The surface this binder covers on thylakoid lumenal 15.0 kDa protein 2, a chloroplast protein from monocots (Liliopsida), is a set of strands bordered by loops and helices. It mixes hydrophobic side chains with charged ones and exposed backbone.

Target sequence: MGFSKVGTFSGLGSADAKVGVNKPELLPKEFSPVLDVAGFLSSGQVEPNTMENRLIQQIVDLEKDTGYKLRILAQNFPDTPGLAIKDFWVPDDRTIVFVADPTFGNIIHFNVGSTVDLDVPRNFWSRVAGKYGNMFYWKEKGEDASIEGAVVAISKCLRDPTNPNNCSEIN

Starting minibinder, 69 residues: MKLPFGFSERVFEETAQGSVDRLEDVLENGGSDEDLEEVLEMGRSYYDFDSLEEIREALMELYRKRKRR

The two are predicted to dock like this:
Amino acid sequence: MGFSKVGTFSGLGSADAKVGVNKPELLPKEFSPVLDVAGFLSSGQVEPNTMENRLIQQIVDLEKDTGYKLRILAQNFPDTPGLAIKDFWVPDDRTIVFVADPTFGNIIHFNVGSTVDLDVPRNFWSRVAGKYGNMFYWKEKGEDASIEGAVVAISKCLRDPTNPNNCSEIN
Amino acid sequence: MKLPFGFSERVFEETAQGSVDRLEDVLENGGSDEDLEEVLEMGRSYYDFDSLEEIREALMELYRKRKRR
């Protein structure tokens, strides 16, 4: 049975109705730039020195220093806030949304605002996802290592994107 | 209410390749309707689209571009 079932897919354009997976109850009451729904960022670690807290501090410092707004969601489909994340973070032209989800193999997924797209060299996002998000990497080093490696590379790039060494050196 | 994210074809093409890889596998290797739905639903957290139908159309366009080679 190789027939496409596109006709059984119920596409919705309504702002009032959500079909499929959308679990807003996974969102915390308080704002955070890091949402570890999957538990990738706290395994085997003790407060306050969790990976999550370190990443929050890096994101806050990056935003203070540069104005770029990094936002990280670690999820494992079907456990996802879905569309509700957009109302929670309200992304703008300087926002980077980074979703970590291993479901399709590569754990790293991005969407970025228009100012970020203009400022960052072409192919940067695909190179980050290729280096740190591939299945060999996160299976060997852990999901947390994939996320941290990507954040370090992004932060280096965003702190001076006109410097060719800051966005092109992904190791 | 106006969305603050701009959709850019360049950014979408760069960042959606993993979804297109999975879509290709589903379409060419006998994946189920549930597998297809999963590909589309994954995009709800990060693609700047209003509906699953828009996600499907965008991913299918990238898939067709890939196959034209």

All structures and outcomes here were computed, with no binding measurements behind them. Each design made one edit to the template, meaning the best binder so far.

Changing arginine 64 to glutamate, in the binder's third helix, was predicted to stabilize binding. Neither side chain kept a steady contact with the target. Binder Val11 newly rested against target Trp125, but the contacts at the edited position did not explain the gain. This design became the template.

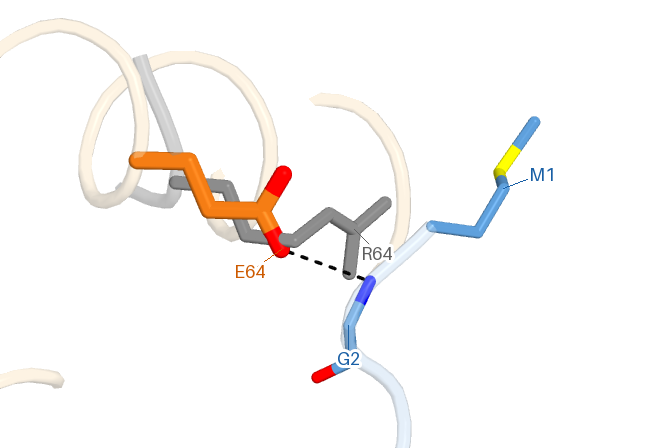
Arginine 64 to glutamate, with the old side chain in gray, the new one in orange, and target Met1 and Gly2 in blue. Each close-up shows one of several predicted models, with close polar atoms joined by dashes; some don't hold up in repeat predictions, and the text doesn't count them.

Arginine 10 to glutamate, in the first helix, appeared to impair modelled binding severely. The arginine had formed a salt bridge with target Asp117, hydrogen-bonded to the backbone of target Val120 and lain against target Arg122. With glutamate the binder had no reliable placement, plausibly because the charge pairing was lost. The edit was dropped.

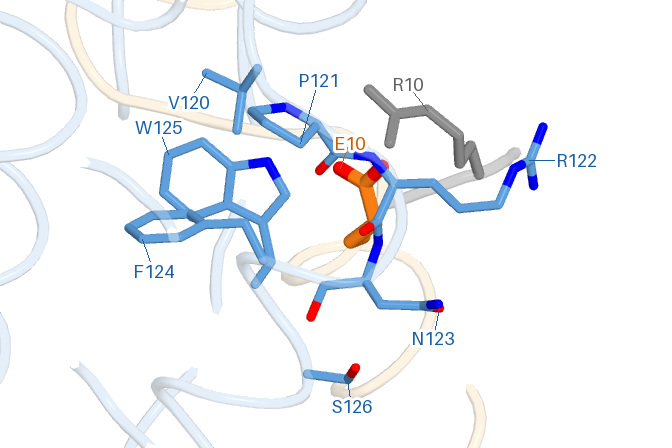
Arginine 10 to glutamate, overlaid on the template's pose beside target Val120 through Ser126.

The prediction for arginine 10 to asparagine was likewise much worse binding, and the template stood. Again no dependable pose emerged. Asparagine is short and neutral, which suggested that losing arginine's reach and positive charge was costly even without adding an acid.

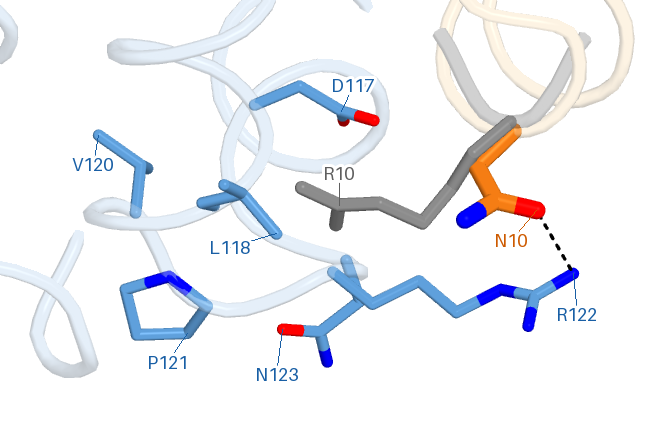
Arginine 10 to asparagine, with target Asp117, Val120 and Arg122.

Arginine 56 to glutamate, in the third helix, was predicted to enhance affinity over the template. There the arginine had lacked a steady partner, whereas glutamate lay against target Phe9, and binder Leu52 gained contact with target Gly20. The helix may have settled more closely onto the target. The edit was carried forward alongside Glu64.

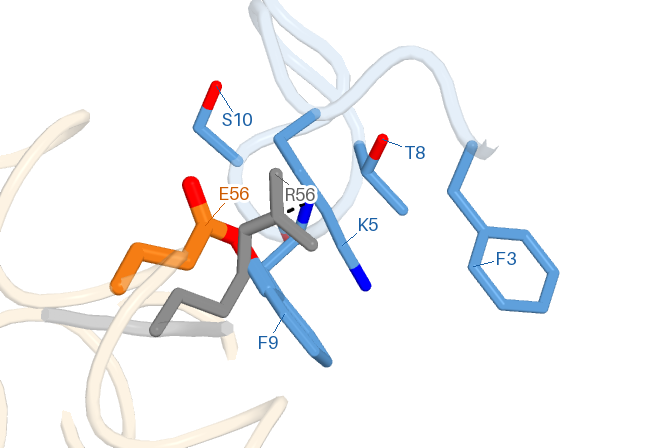
Arginine 56 to glutamate, with target Phe3, Lys5 and Phe9.

For tyrosine 47 to phenylalanine, in the second helix, the computed verdict was destabilizing for binding. Both rings touched target Phe110 and Asn111, and the hydrogen bond from the binder's backbone to Asn111 survived. The contacts therefore left the cost of removing the hydroxyl unexplained. Tyrosine stayed.

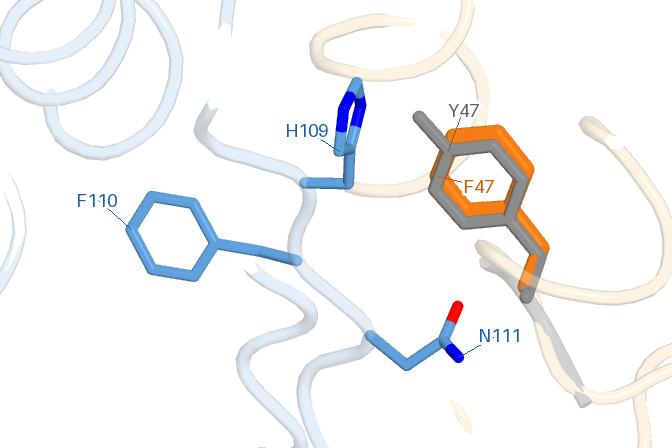
Tyrosine 47 to phenylalanine, with target His109, Phe110 and Asn111.

Glutamate 53 to tryptophan, in the third helix, appeared to weaken predicted binding greatly and was discarded. Glutamate had only grazed target Ser14, Asp16, Ala17 and Lys18, yet the new design could not be placed with confidence. A bulky ring may have fitted this largely polar stretch poorly.

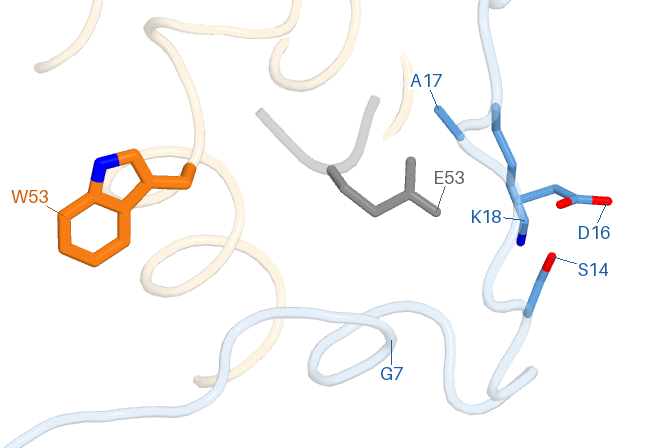
Glutamate 53 to tryptophan, overlaid on the template's pose near target Ser14, Asp16 and Lys18.

In short, glutamate 14 to asparagine, in the first helix, was expected to bind far worse. Glutamate had hydrogen-bonded to the target backbone from Asn123 through Ser126, at the start of a helix, where free amide groups typically welcome a carboxylate. The shorter, neutral asparagine merely touched target Ser126. The pose shifted, parting binder Phe5 from target Asp93 and binder Ser8 from target Ser114. Glutamate was retained.

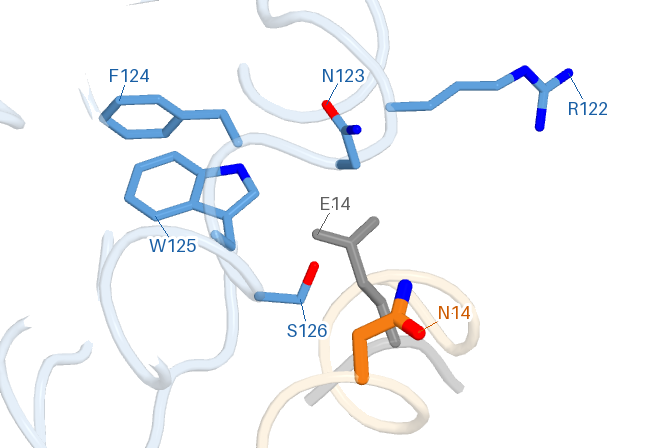
Glutamate 14 to asparagine, with target Arg122 through Ser126.

Glutamate 38 to lysine, in the second helix, was predicted to leave affinity about the same. Lysine leaned on target Phe104, which glutamate had only brushed, and binder Glu56 gained contact with target Val6. Either charge seemed acceptable here, and the template was unchanged.

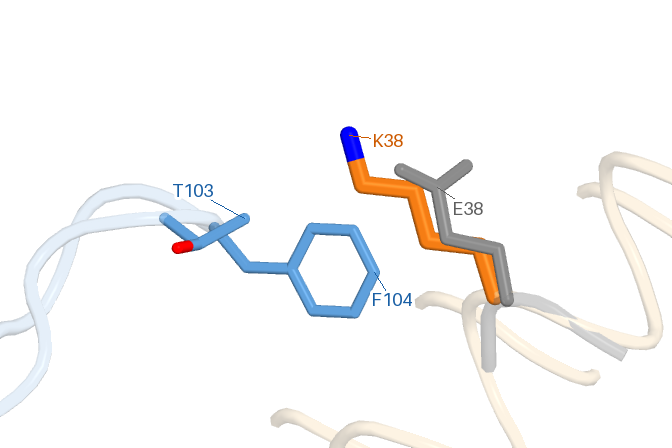
Glutamate 38 to lysine, with target Thr103 and Phe104.

Arginine 10 to aspartate was computed to be strongly destabilizing for binding and was rejected. Like glutamate and asparagine at this first-helix position, it left the pose uncertain, supporting the inference that target Asp117 favored a long, positive partner.

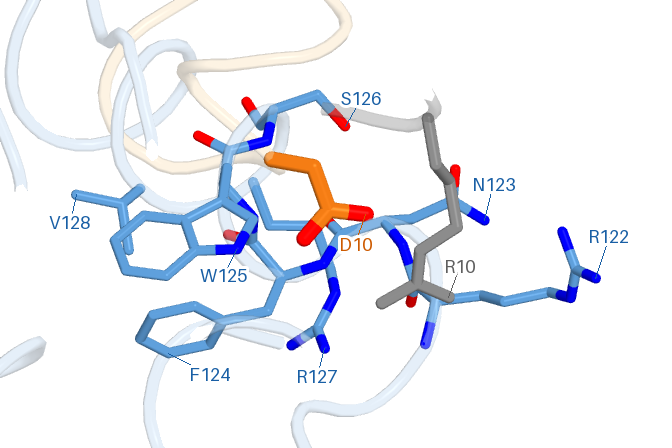
Arginine 10 to aspartate, overlaid on the template's pose beside target Arg122 through Val128.

Aspartate 50 to serine, in the loop before the third helix, appeared to have little effect on modelled binding. A hydrogen bond replaced the salt bridge to target Lys86, and binder Asp48 gained a hydrogen bond to target Asn111. These may have offset the lost charge pair. The edit was not kept.

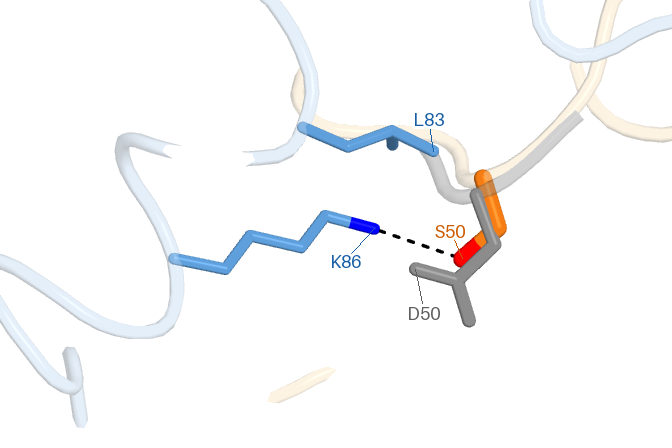
Aspartate 50 to serine, with target Leu83 and Lys86.

The forecast for serine 45 to glutamate, in the second helix, was much worse binding. Serine had hydrogen-bonded to target Gln75, while glutamate yielded no trustworthy pose. The site may have lacked room for a longer, charged side chain, and serine remained.

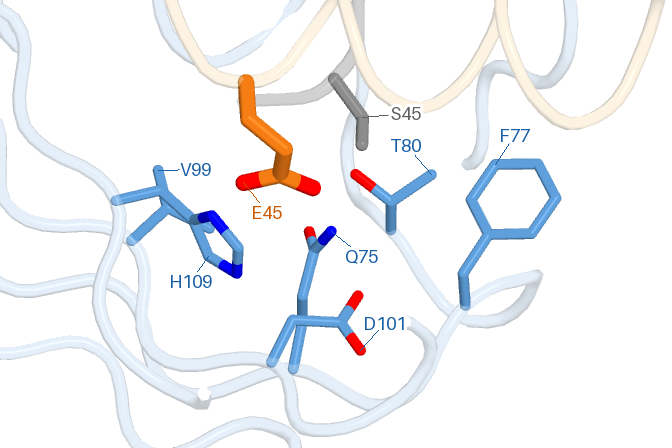
Serine 45 to glutamate, overlaid on the template's pose near target Gln75, Phe77 and Asp101.

Glycine 6 to asparagine, in the binder's opening loop, was predicted to reduce affinity sharply. Glycine's backbone had hydrogen-bonded to target Ser114, and the edited binder found no convincing placement. That close approach perhaps depended on glycine's small size or backbone freedom. The template stood.

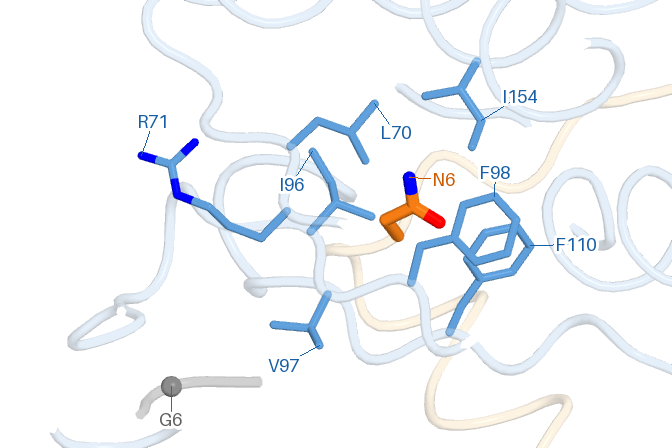
Glycine 6 to asparagine, overlaid on the template's pose with target Ile96, Val97, Phe98 and Phe110.

For tyrosine 46 to threonine, in the second helix, the computed verdict was a large loss of binding. The ring had rested against target Asp101 and His109, a span that threonine probably could not cover. The pose became unreliable, and the edit was dropped.

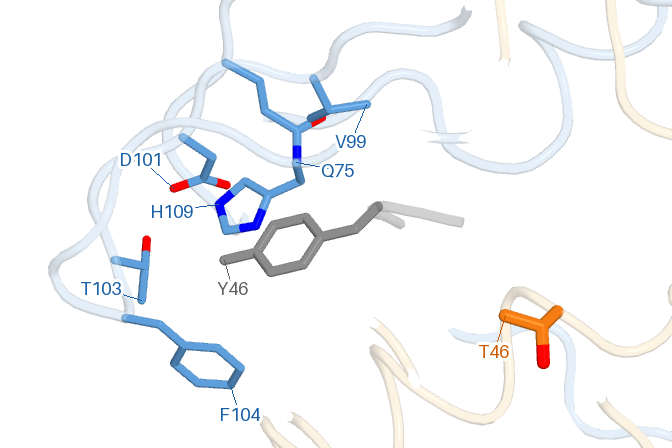
Tyrosine 46 to threonine, overlaid on the template's pose near target Val99, Asp101 and His109.

Threonine 15 to tryptophan, in the first helix, appeared to impair predicted binding heavily and was discarded. Threonine had nestled against target Phe110 and Trp125 while hydrogen-bonding to the Phe110 backbone. Tryptophan gave no secure pose, possibly because it overfilled that space.

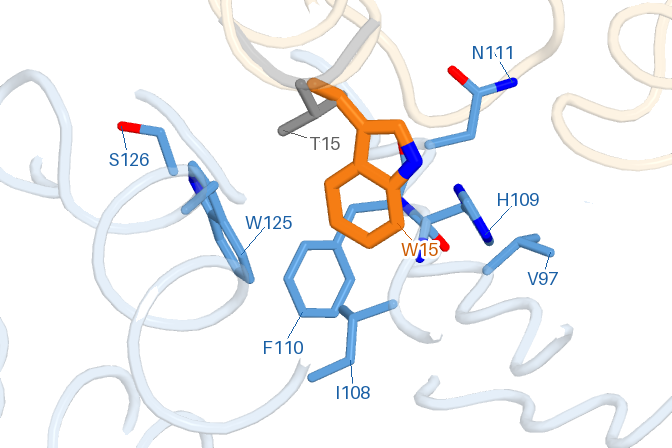
Threonine 15 to tryptophan, overlaid on the template's pose near target Phe110 and Trp125.

Put briefly, methionine 60 to lysine, in the third helix, was expected to bind far worse. Methionine had only skimmed target Lys5, so lost contact hardly explained why the pose became uncertain. Repulsion between the lysines or a disturbed binder fold may have contributed. Methionine stayed.

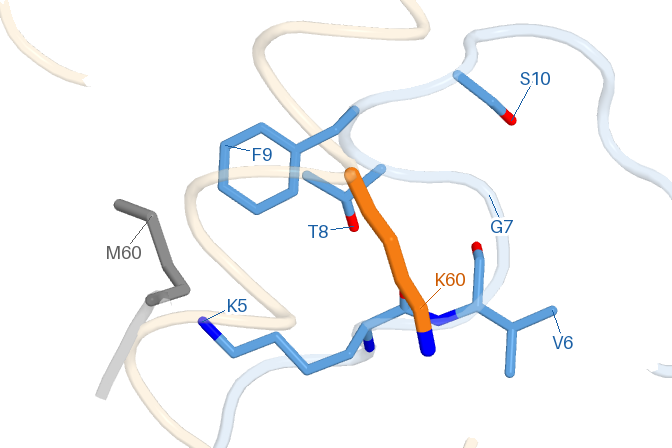
Methionine 60 to lysine, overlaid on the template's pose beside target Lys5 through Ser10.

Glutamate 14 to leucine was predicted to reduce affinity greatly and was set aside. No reliable pose was found. Leucine's side chain cannot accept hydrogen bonds from the target backbone at Asn123 through Ser126, so this design, like the asparagine one, pointed to the value of glutamate's carboxylate.

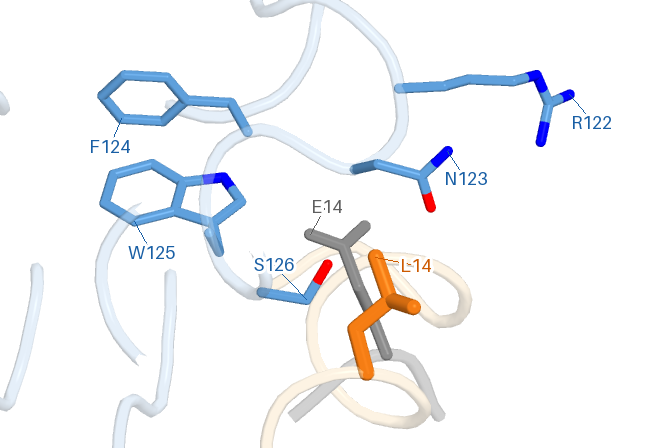
Glutamate 14 to leucine, overlaid on the template's pose beside target Arg122 through Ser126.

Phenylalanine 5 to leucine, in the opening loop, was computed to be roughly neutral for binding. Phenylalanine had touched target Lys86 and Pro91 and shared a backbone hydrogen bond with target Asp93, whereas leucine held no steady contact. Binder Glu37 gained target Phe9, and binder Glu56 traded that residue for target Val6. The ring seemed dispensable, but the template kept it.

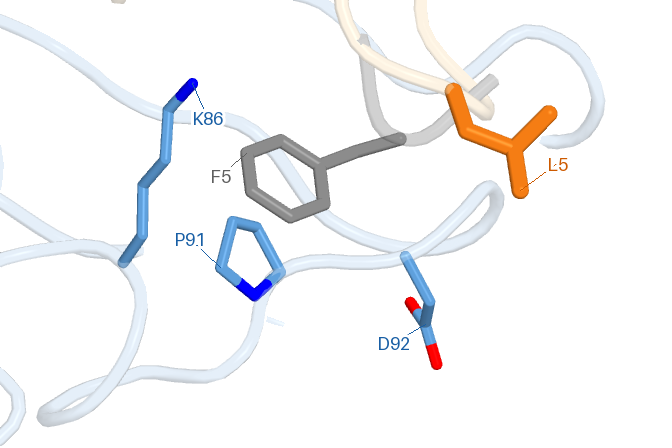
Phenylalanine 5 to leucine, with target Lys86, Pro91 and Asp92.

Aspartate 48 to leucine, in the loop after the second helix, appeared to improve modelled binding greatly. Aspartate had scarcely reached target Ile85, Lys86, Pro91 and Asn111. Leucine settled against target Ile85, Val97 and Asn111, probably covering a hydrophobic patch ill suited to a charge. Elsewhere, binder Asp33 met target Phe9, binder Leu40 met target Val6, and binder Arg44 hydrogen-bonded to target Asn22. In exchange, binder Ser8 left target Ser114, and binder Phe5 and Glu14 lost hydrogen bonds to the backbones of target Asp93 and Phe124, respectively. This design became the template.

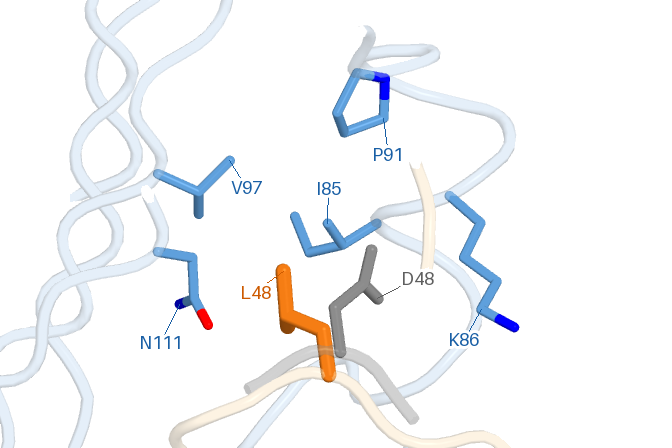
Aspartate 48 to leucine, with target Ile85, Val97 and Asn111.

The prediction for arginine 44 to glutamine, in the second helix, was essentially no change in binding. Arginine had hydrogen-bonded to target Asn22 and the backbone of target Val19 and Val21, while glutamine bonded to the backbone of target Gly20. Other changes may have balanced out: binder Tyr47 gained a hydrogen bond to target His109, for example, as binder Glu41 lost its bond to target Val21. Arginine was retained.

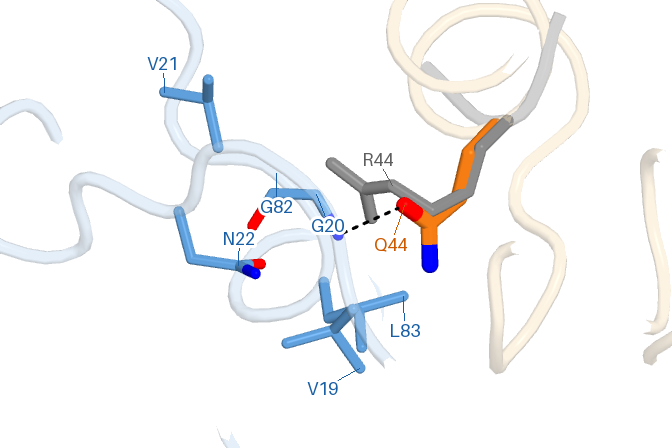
Arginine 44 to glutamine, with target Val19 through Asn22.

The best design overall combined arginine 64 to glutamate, arginine 56 to glutamate and aspartate 48 to leucine. It was predicted to bind far better than the starting binder, with a confidently modelled interface.

Final sequence: MKLPFGFSERVFEETAQGSVDRLEDVLENGGSDEDLEEVLEMGRSYYLFDSLEEIEEALMELYEKRKRR

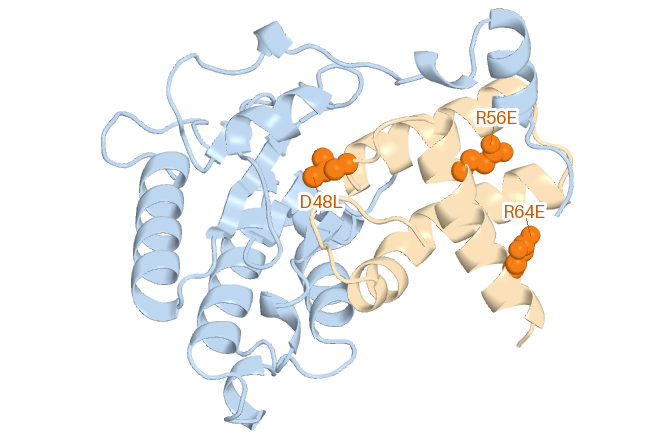
The final complex, with the target in pale blue, the binder in pale orange, and binder Leu48, Glu56 and Glu64 as orange spheres.

The predictions favored a binder that paired precise polar contacts with well-fitted packing. The polar anchors were a long, positive Arg10 facing target Asp117 and the Glu14 carboxylate facing the target backbone around Trp125. Packing favored a hydrophobic Leu48 against target Ile85 and Val97, and an aromatic Tyr46 against target His109. Glutamate was preferred to arginine at binder positions 56 and 64, and tyrosine to phenylalanine at 47, for less clear reasons.

Binder positions 5, 38, 44 and 50 tolerated the edits tried. The predictions argued against replacing the polar anchors, shrinking Tyr46, enlarging the binder's small Gly6, Thr15 or Ser45, and placing tryptophan at position 53 or lysine at position 60.